Mutations in an antibody Fv modelled against a bacterial NifU N-terminal domain-containing protein

The target was a bacterial NIF system FeS cluster assembly NifU N-terminal domain-containing protein.

Target sequence: MHEAIRTYYQKLLKTGFEYTGEIKNASIFLKTFGAVSPVCGSPDDFLFLYIQVDNNRISDIKYQCITDPTTNVAIEVLCSLVKGKTLEEASLLKADAFNQFLGCEDELMQEKAEFLLEFLKEEVLRYKTQTK

Starting Fv, with heavy (HC) and light (LC) chains each numbered sequentially: VH: DVQLQESGPSLVKPSQTLSLTCSVTGDSKSMSYSSWIRKFPGNRLEYMGFVSRYGYTNYNPSLKSRISITRDTSKNQYYLDLNSVTTEDTATYYCANIRKGYWGQGTLVTVSA VL: DIVLTQSPATLSVTPGNSVSLSCRASQSVDHYLHWYQQKSHESPRLLIKYASLLHSGIPSRFSGSGSGTDFTLSINSVETEDFGMYFCQQSDRSPLTFGGGTKLEIK

Structure prediction before any mutation:
């Protein structure tokens, strides 16, 4: 684990994971687990991501997970990057935004970021087709 | 573009281990894991399991005692071992990345004495 | 395990007409239902992700709808290359499961 990622994880342990939780009747719900996703570190790991959309913007975002520390950092960074953005802005994010946020370049973090961003983009597209 | 190709024996005797290889070519970095799926006579498809690029595995509980899925990232290859086969294991075996929609052509394996 | 029941088992259609294929799940799978096409001697081809999202490179005459337990794949103006088997597949929970398939054949 890159030192910058470990430092951010230690910060989360001290201050709390800001985006943990759930949203009832979320506008967008992402679900994945180790049986179907490389983002999860082991077969029993999971990620549930809840997104509230108001006026084409992500007004709230929460998650529940059991994952490795690197993945947990990736999820927290994703939430920080997309909260308050329009759905279009969120769908255009690139994995290098995670590097800029963390102040490092890490291949494993990039791989997790690419997966999370692609999965988010697919779910946003599905959501848009349902709402118009 | 990613291409997947299964290889291995087409005939295996009962009680032996069925061993198959999945070779990945093209943009192999876009492939974070590989799954094995089999299609029985009569068009029934069964998910067998996967291994991630980092060595994490998940197996269908129906196969858990007999199955092993492994990888060699330096060769871009994934492997299926299915122990103690019976004639009921006769099927076409596919390697795939189900989420991305990448599938191999499949290889028919017959289990017969 | 989640059982996916596809109907009809066989559907005969004249090219140019439209069809709908059904997939019913034994429990809710939310929108984690996907559709595949498989022609004779070919590998499965992903058509629809997440009930309704058209996969890259798939013609727009294919569409999907539904959520929860009832799902539909629609083909508008069937072409001769569309004949073959169609499978639904769920990814809501482990193990991943497939439907028994619908054969689309020329009338």
């Amino acid at each position: 684990m890159h030192e910058a990622i470990r430092t951010y994880y230690q910060k989360l342990l001290k201050t709390g994971f800001e985006y943990t939780g759930e949203i009832k009747n979320a506008s967008i719900f992402l679900k994945t687990f180790g049986a179907v996703s490389p983002v999860c570190g082991s077969p029993d790991d999971f990620l549930f991501l809840y997104i509230q959309v108001d006026n084409n913007r992500i007004s709230d975002i929460k998650y529940q997970c059991i994952t490795d520390p690197t993945t947990n950092v990736a999820i927290e960074v994703l939430c920080s990057l997309v909260k308050g953005k329009t759905l279009e802005e969120a769908s255009l994010l690139k994995a290098d935004a995670f590097n800029q946020f963390l102040g490092c370049e890490d291949e494993l973090m990039q791989e997790k970021a690419e997966f999370l961003l692609e999965f988010l983009k697919e779910e946003v597209l599905r959501y848009k087709t349902q709402t118009k | 573009d990613v291409q997947l190709q299964e290889s291995g024996p087409s005939l295996v005797k009962p009680s032996q281990t069925l061993s198959l290889t999945c070779s990945v070519t093209g943009d192999s970095k876009s492939m974070s894991y590989s799954s094995w799926i089999r299609k029985f006579p009569g068009n029934r498809l069964e998910y067998m399991g996967f291994v991630s690029r980092y060595g994490y595995t998940n197996y269908n509980p129906s196969l858990k005692s007999r199955i092993s899925i492994t990888r060699d990232t330096s060769k871009n290859q994934y492997y299926l071992d299915l122990n103690s086969v019976t004639t009921e294991d006769t099927a076409t075996y596919y390697c795939a990345n189900i989420r991305k929609g990448y599938w191999g052509q499949g290889t028919l394996v017959t289990v017969s004495a | 395990d989640i059982v996916l029941t596809q109907s009809p088992a066989t559907l005969s259609v004249t090219p140019g007409n439209s069809v709908s294929l059904s997939c019913r799940a034994s429990q809710s799978v939310d929108h984690y239902l996907h559709w595949y096409q498989q022609k004779s001697h070919e590998s499965p081809r992903l058509l629809i992700k997440y009930a309704s999202l058209l996969h890259s490179g798939i013609p727009s005459r294919f569409s999907g709808s539904g959520s929860g337990t009832d799902f539909t794949l629609s083909i508008n103006s069937v072409e001769t290359e569309d004949f073959g088997m169609y499978f639904c597949q769920q990814s809501d929970r482990s193990p991943l499961t497939f439907g028994g398939g619908t054969k689309l054949e020329i009338k």

All complexes described here were computed, and the binding outcomes drawn from them are predictions, not measurements.

1. Serine in place of LC Asp30, in CDR-L1, left the ranking essentially unchanged. The aspartate had only grazed target Phe29, and the serine made no consistent contact, so there was apparently little to lose in this pose. The starting design remained the reference, the best design so far and the basis for the next trial.

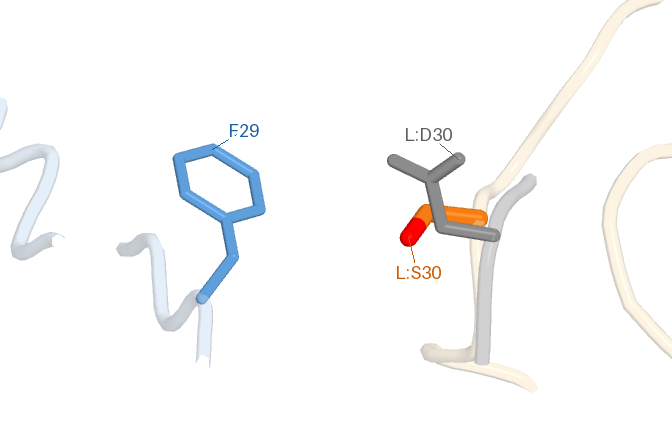
Serine in place of LC Asp30 near target Phe29, with the old side chain in gray, the new one in orange and the target in blue. Throughout, dashed lines are the polar contacts of just the one model drawn; a bond that most other predictions lack is treated as absent in the text.

2. Glutamate in place of LC Tyr32, also in CDR-L1, was predicted to destabilize the complex severely. The tyrosine had hydrogen-bonded to the backbone of target Phe29 and Lys31 and rested against target Lys31 and Phe119. The mutant could not be placed reliably, but glutamate offers neither an aromatic face nor a hydroxyl donor, which probably mattered. The tyrosine was retained.

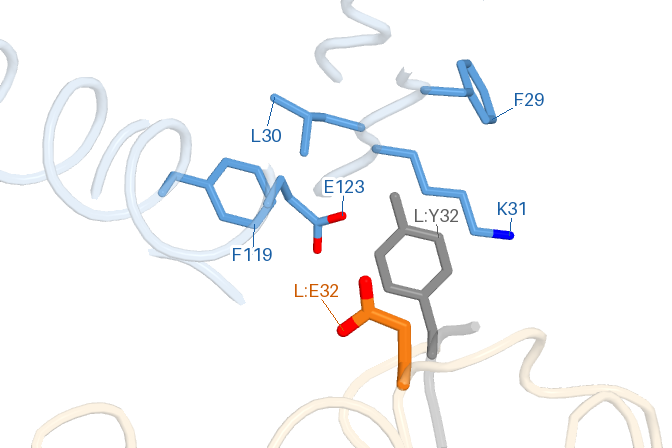
Glutamate in place of LC Tyr32, with target Phe29, Leu30, Lys31, Phe119 and Glu123.

3. Arginine in place of HC Tyr54, in CDR-H2, came out ahead in the prediction. The tyrosine had lain against the helical target residues Leu108 and Glu111. Arginine preserved the Leu108 contact and formed a salt bridge with Glu111, while LC Tyr32 gained a hydrogen bond to target Glu123. A long chain with a positive tip plausibly suited this partly hydrophobic, partly acidic surface. The mutant became the reference.

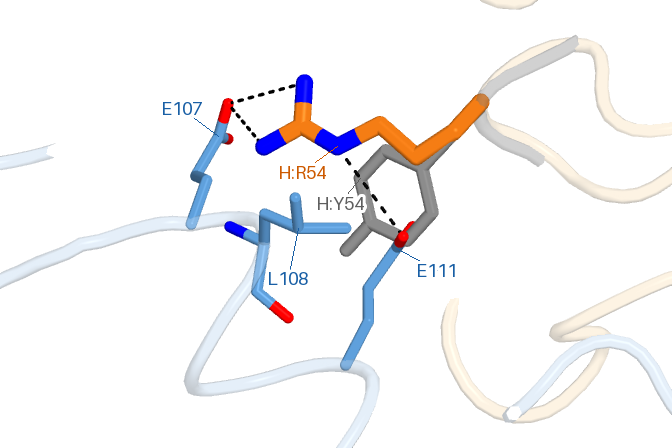
Arginine in place of HC Tyr54, with the old binder superposed on the new pose, beside target Glu107, Leu108 and Glu111.

4. With tryptophan in place of LC Leu96, in CDR-L3, the design ranked far worse. The leucine had made only marginal contact with target Val36, and the mutant yielded no trustworthy pose. Since this position typically lies where the two antibody chains meet, the bulky indole may have crowded the binding site itself. Leucine was kept.

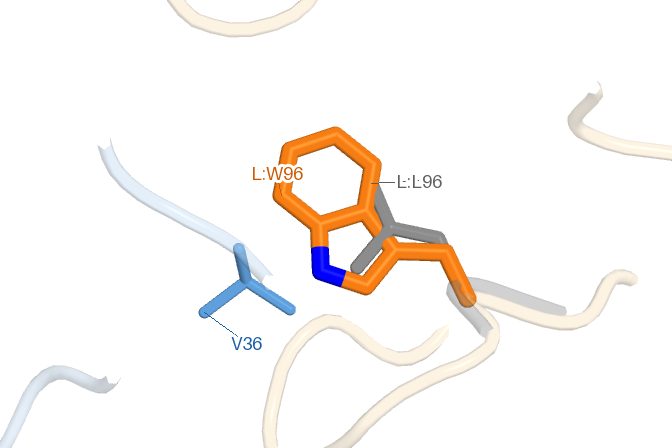
Tryptophan in place of LC Leu96, with target Val36.

5. Glutamate in place of LC Asp30 was computed to be unfavorable. In the current reference the aspartate formed a salt bridge with target Lys31. Glutamate did likewise, but the hydrogen bond from LC Tyr32 to target Glu123 disappeared. The longer side chain may have shifted the loop, although trial 3 had not established that this bond mattered by itself. The reference stood.

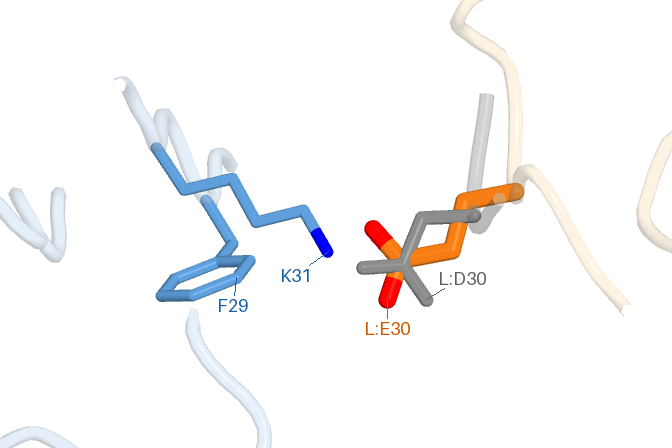
Glutamate in place of LC Asp30, with target Phe29 and Lys31.

6. Glycine in place of LC Tyr50, in CDR-L2, made no appreciable difference to the prediction. The tyrosine had contacted target Phe119, Glu122 and Arg126 and hydrogen-bonded to Glu122, whereas glycine merely brushed Arg126. LC Lys49 settled against target Glu122, perhaps compensating in part, and LC Tyr32 lost its bond to target Glu123. An extensively engaged side chain thus appeared dispensable, but its removal offered no advantage and was not adopted.

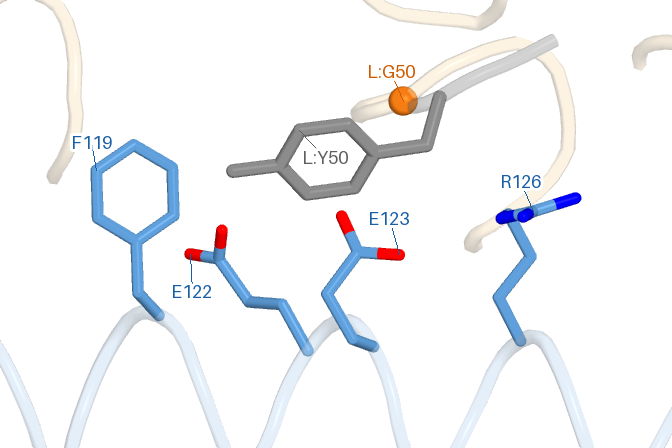
Glycine in place of LC Tyr50, with target Phe119, Glu122, Glu123 and Arg126.

7. Alanine in place of HC Thr57, in CDR-H2, improved the modelled interface. Neither residue contacted the target consistently, so the effect was presumably indirect. HC Tyr33 moved from target Pro38 to Phe115, HC Ser32 also reached Phe115, and HC Ser52 gained a hydrogen bond to target Glu111. LC Tyr32 and Tyr50 both lost contact with target Phe119. Removing a branched side chain may have let the heavy-chain loops settle differently, and this design became the reference.

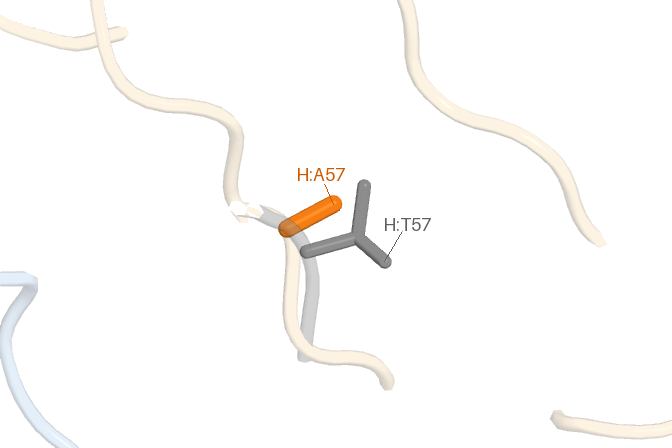
Alanine in place of HC Thr57, with no target residue near enough to be drawn.

8. Asparagine in place of HC Ser52, in CDR-H2, fell far behind in the prediction. Serine had fitted against target Pro38 while hydrogen-bonding to Glu111; asparagine lost the bond and hardly reached the proline. HC Ser32 and Tyr33 left target Phe115, and HC Phe50 left target Val36. New contacts, including a salt bridge from HC Arg53 to target Glu111, did not compensate. The site seemed to accommodate a small hydroxyl better than a larger amide, and serine stayed.

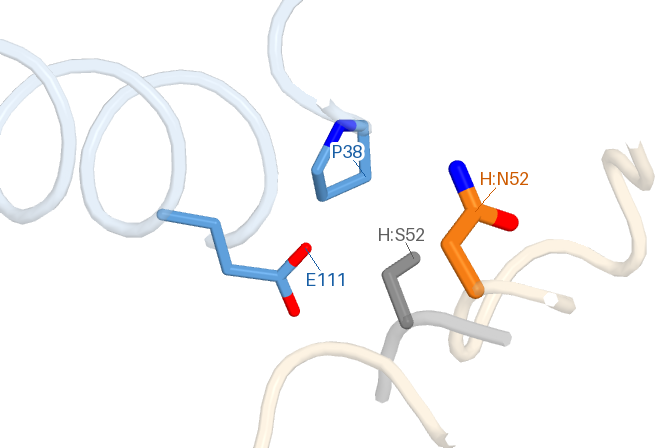
Asparagine in place of HC Ser52, with target Pro38 and Glu111.

9. The design with isoleucine in place of LC Asp30 ranked worse. The salt bridge to target Lys31 gave way to glancing contacts with Phe29 and Lys31, and the heavy-chain contacts gained in trial 7 were lost. Charge alone could not explain this position, since glutamate had also fallen behind and serine had been neutral in a pose without the bridge. A short polar side chain seemed to fit best, and aspartate was retained.

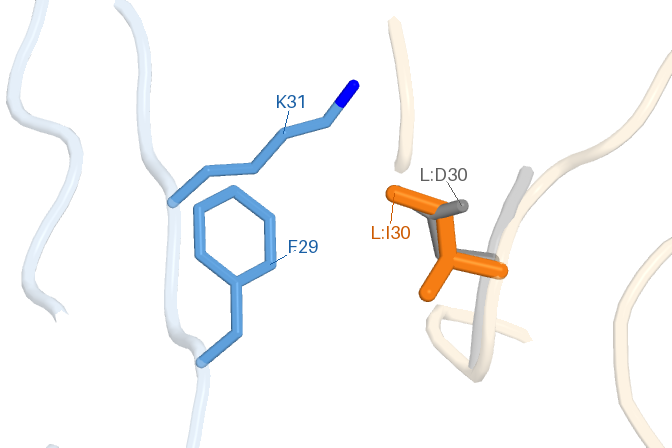
Isoleucine in place of LC Asp30, with target Phe29 and Lys31.

10. Tyrosine in place of HC Arg54, restoring the starting residue, was predicted to destabilize the complex. In this reference the arginine lay along target Glu107 and Glu111, forming a salt bridge with the former and a hydrogen bond from its backbone to the latter. Tyrosine touched both glutamates and Leu108 but made neither polar interaction, and HC Ser32 and Tyr33 withdrew from target Phe115. As in trial 3, positive charge appeared to suit this acidic helix, and arginine was kept.

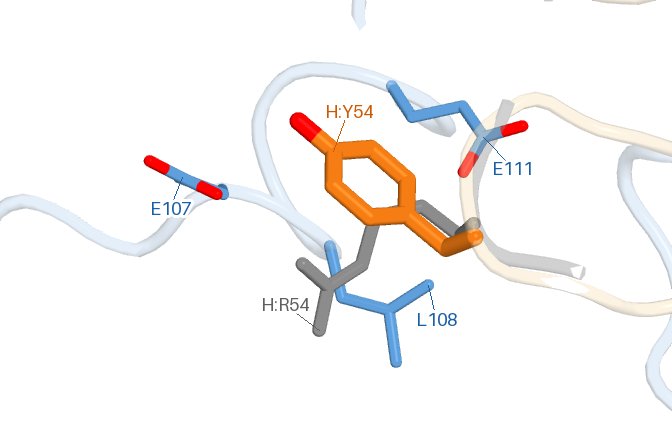
Tyrosine in place of HC Arg54, with target Glu107, Leu108 and Glu111.

11. With asparagine in place of HC Tyr33, in CDR-H1, the modelled interface deteriorated sharply. The tyrosine had packed against target Phe115, whereas asparagine contacted Pro38. HC Ser32 also lost target Phe115, HC Ser52 lost its bond to target Glu111, and HC Arg54 no longer lay against target Glu107. A small amide probably could not replace the broad aromatic surface, so the reference was unchanged.

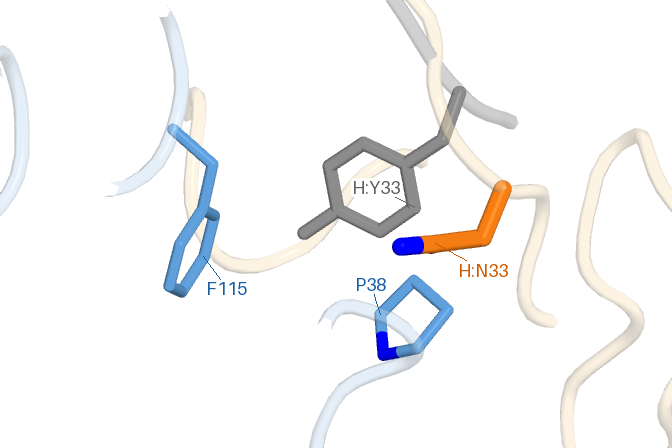
Asparagine in place of HC Tyr33, with target Pro38 and Phe115.

12. Phenylalanine in place of HC Tyr56, in CDR-H2, came out behind in the prediction. The ring still lay on the target loop at Pro38, Gly41 and Ser42, and added Pro43, but both the packing against Gly34 and the hydrogen bond to its backbone vanished. HC Ser32 and Tyr33 again left target Phe115. Because only a hydroxyl had been removed, that group likely helped to position the ring. Tyrosine remained.

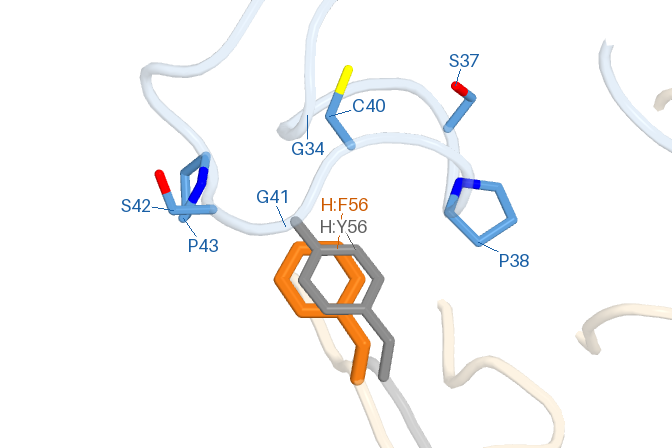
Phenylalanine in place of HC Tyr56, with the target loop including Gly34, Pro38, Gly41, Ser42 and Pro43.

13. Tyrosine in place of HC Phe50, in CDR-H2, was computed to be strongly unfavorable. Phenylalanine had packed against target Val36, Ser37 and Pro38. Tyrosine gained a hydrogen bond to the backbone of target Gly34 but gave up Val36, while HC Ser52 and Arg54 lost their hydrogen bonds to target Glu111. Accommodating the hydroxyl may have displaced CDR-H2 at a cost greater than the new bond could repay. The mutation was discarded.

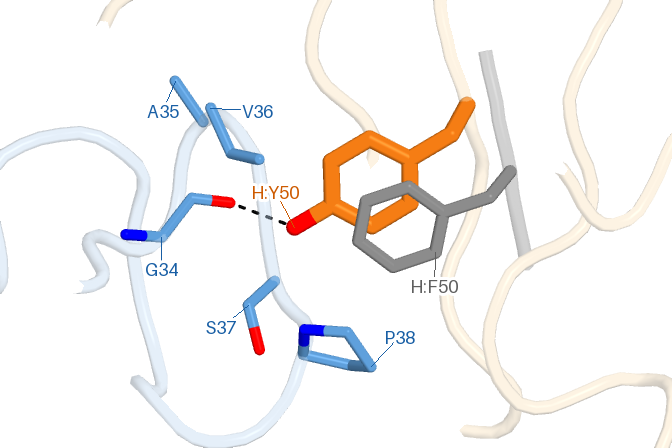
Tyrosine in place of HC Phe50, with target Gly34, Ala35, Val36, Ser37 and Pro38.

14. Asparagine in place of HC Ser32, in CDR-H1, ranked better. Both residues packed against target Phe115, while HC Arg54 lost its salt bridge to target Glu107 and HC Tyr56 its contact with target Gly41. These changes did not account for the gain, though the larger side chain may have covered the ring more fully. The mutant became the reference.

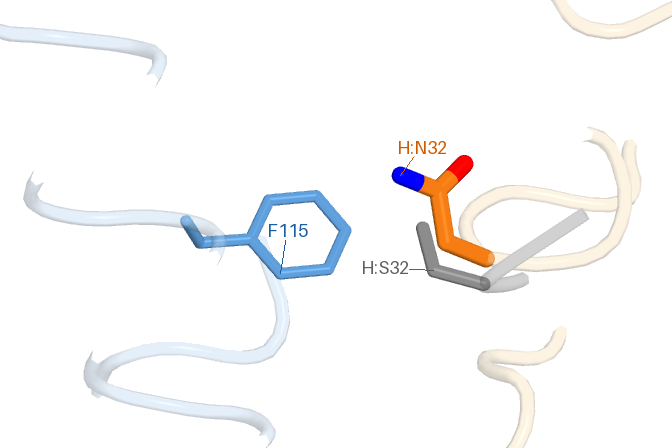
Asparagine in place of HC Ser32, with target Phe115.

The design from trial 14 was the best overall, ranking far above the start with a confidently predicted interface. It carried asparagine in place of HC Ser32, arginine in place of HC Tyr54 and alanine in place of HC Thr57.

Final sequence: VH: DVQLQESGPSLVKPSQTLSLTCSVTGDSKSMNYSSWIRKFPGNRLEYMGFVSRRGYANYNPSLKSRISITRDTSKNQYYLDLNSVTTEDTATYYCANIRKGYWGQGTLVTVSA VL: DIVLTQSPATLSVTPGNSVSLSCRASQSVDHYLHWYQQKSHESPRLLIKYASLLHSGIPSRFSGSGSGTDFTLSINSVETEDFGMYFCQQSDRSPLTFGGGTKLEIK

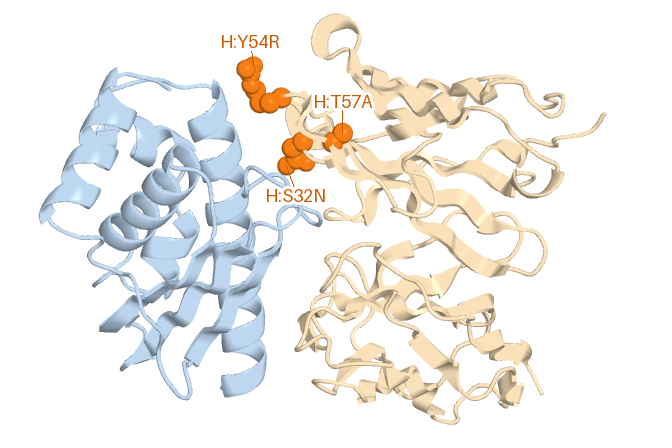
The final complex, with the target in pale blue, the binder in pale orange and the mutated side chains as orange spheres.

On the heavy chain, the predictions favored aromatic packing against the target loop from Gly34 to Pro38, with phenylalanine at HC 50 and tyrosine at HC 56. Target Phe115 was best met by tyrosine at HC 33 and asparagine at HC 32. The acidic patch at target Glu107 and Glu111 favored a small hydroxyl at HC 52 and arginine at HC 54, although the final arginine held no salt bridge. Alanine at HC 57 helped without touching the target. HC Arg99, HC Lys100 and LC Lys49 paired with target Glu118 or Glu122 but were never varied.

On the light chain, the predictions favored tyrosine at LC 32 against the target strand at Lys31 and a short polar residue at LC 30, while the ring at LC 50 appeared optional. They weighed most heavily against glutamate at LC 32, tryptophan at LC 96, asparagine at HC 33 or HC 52, and an added hydroxyl at HC 50.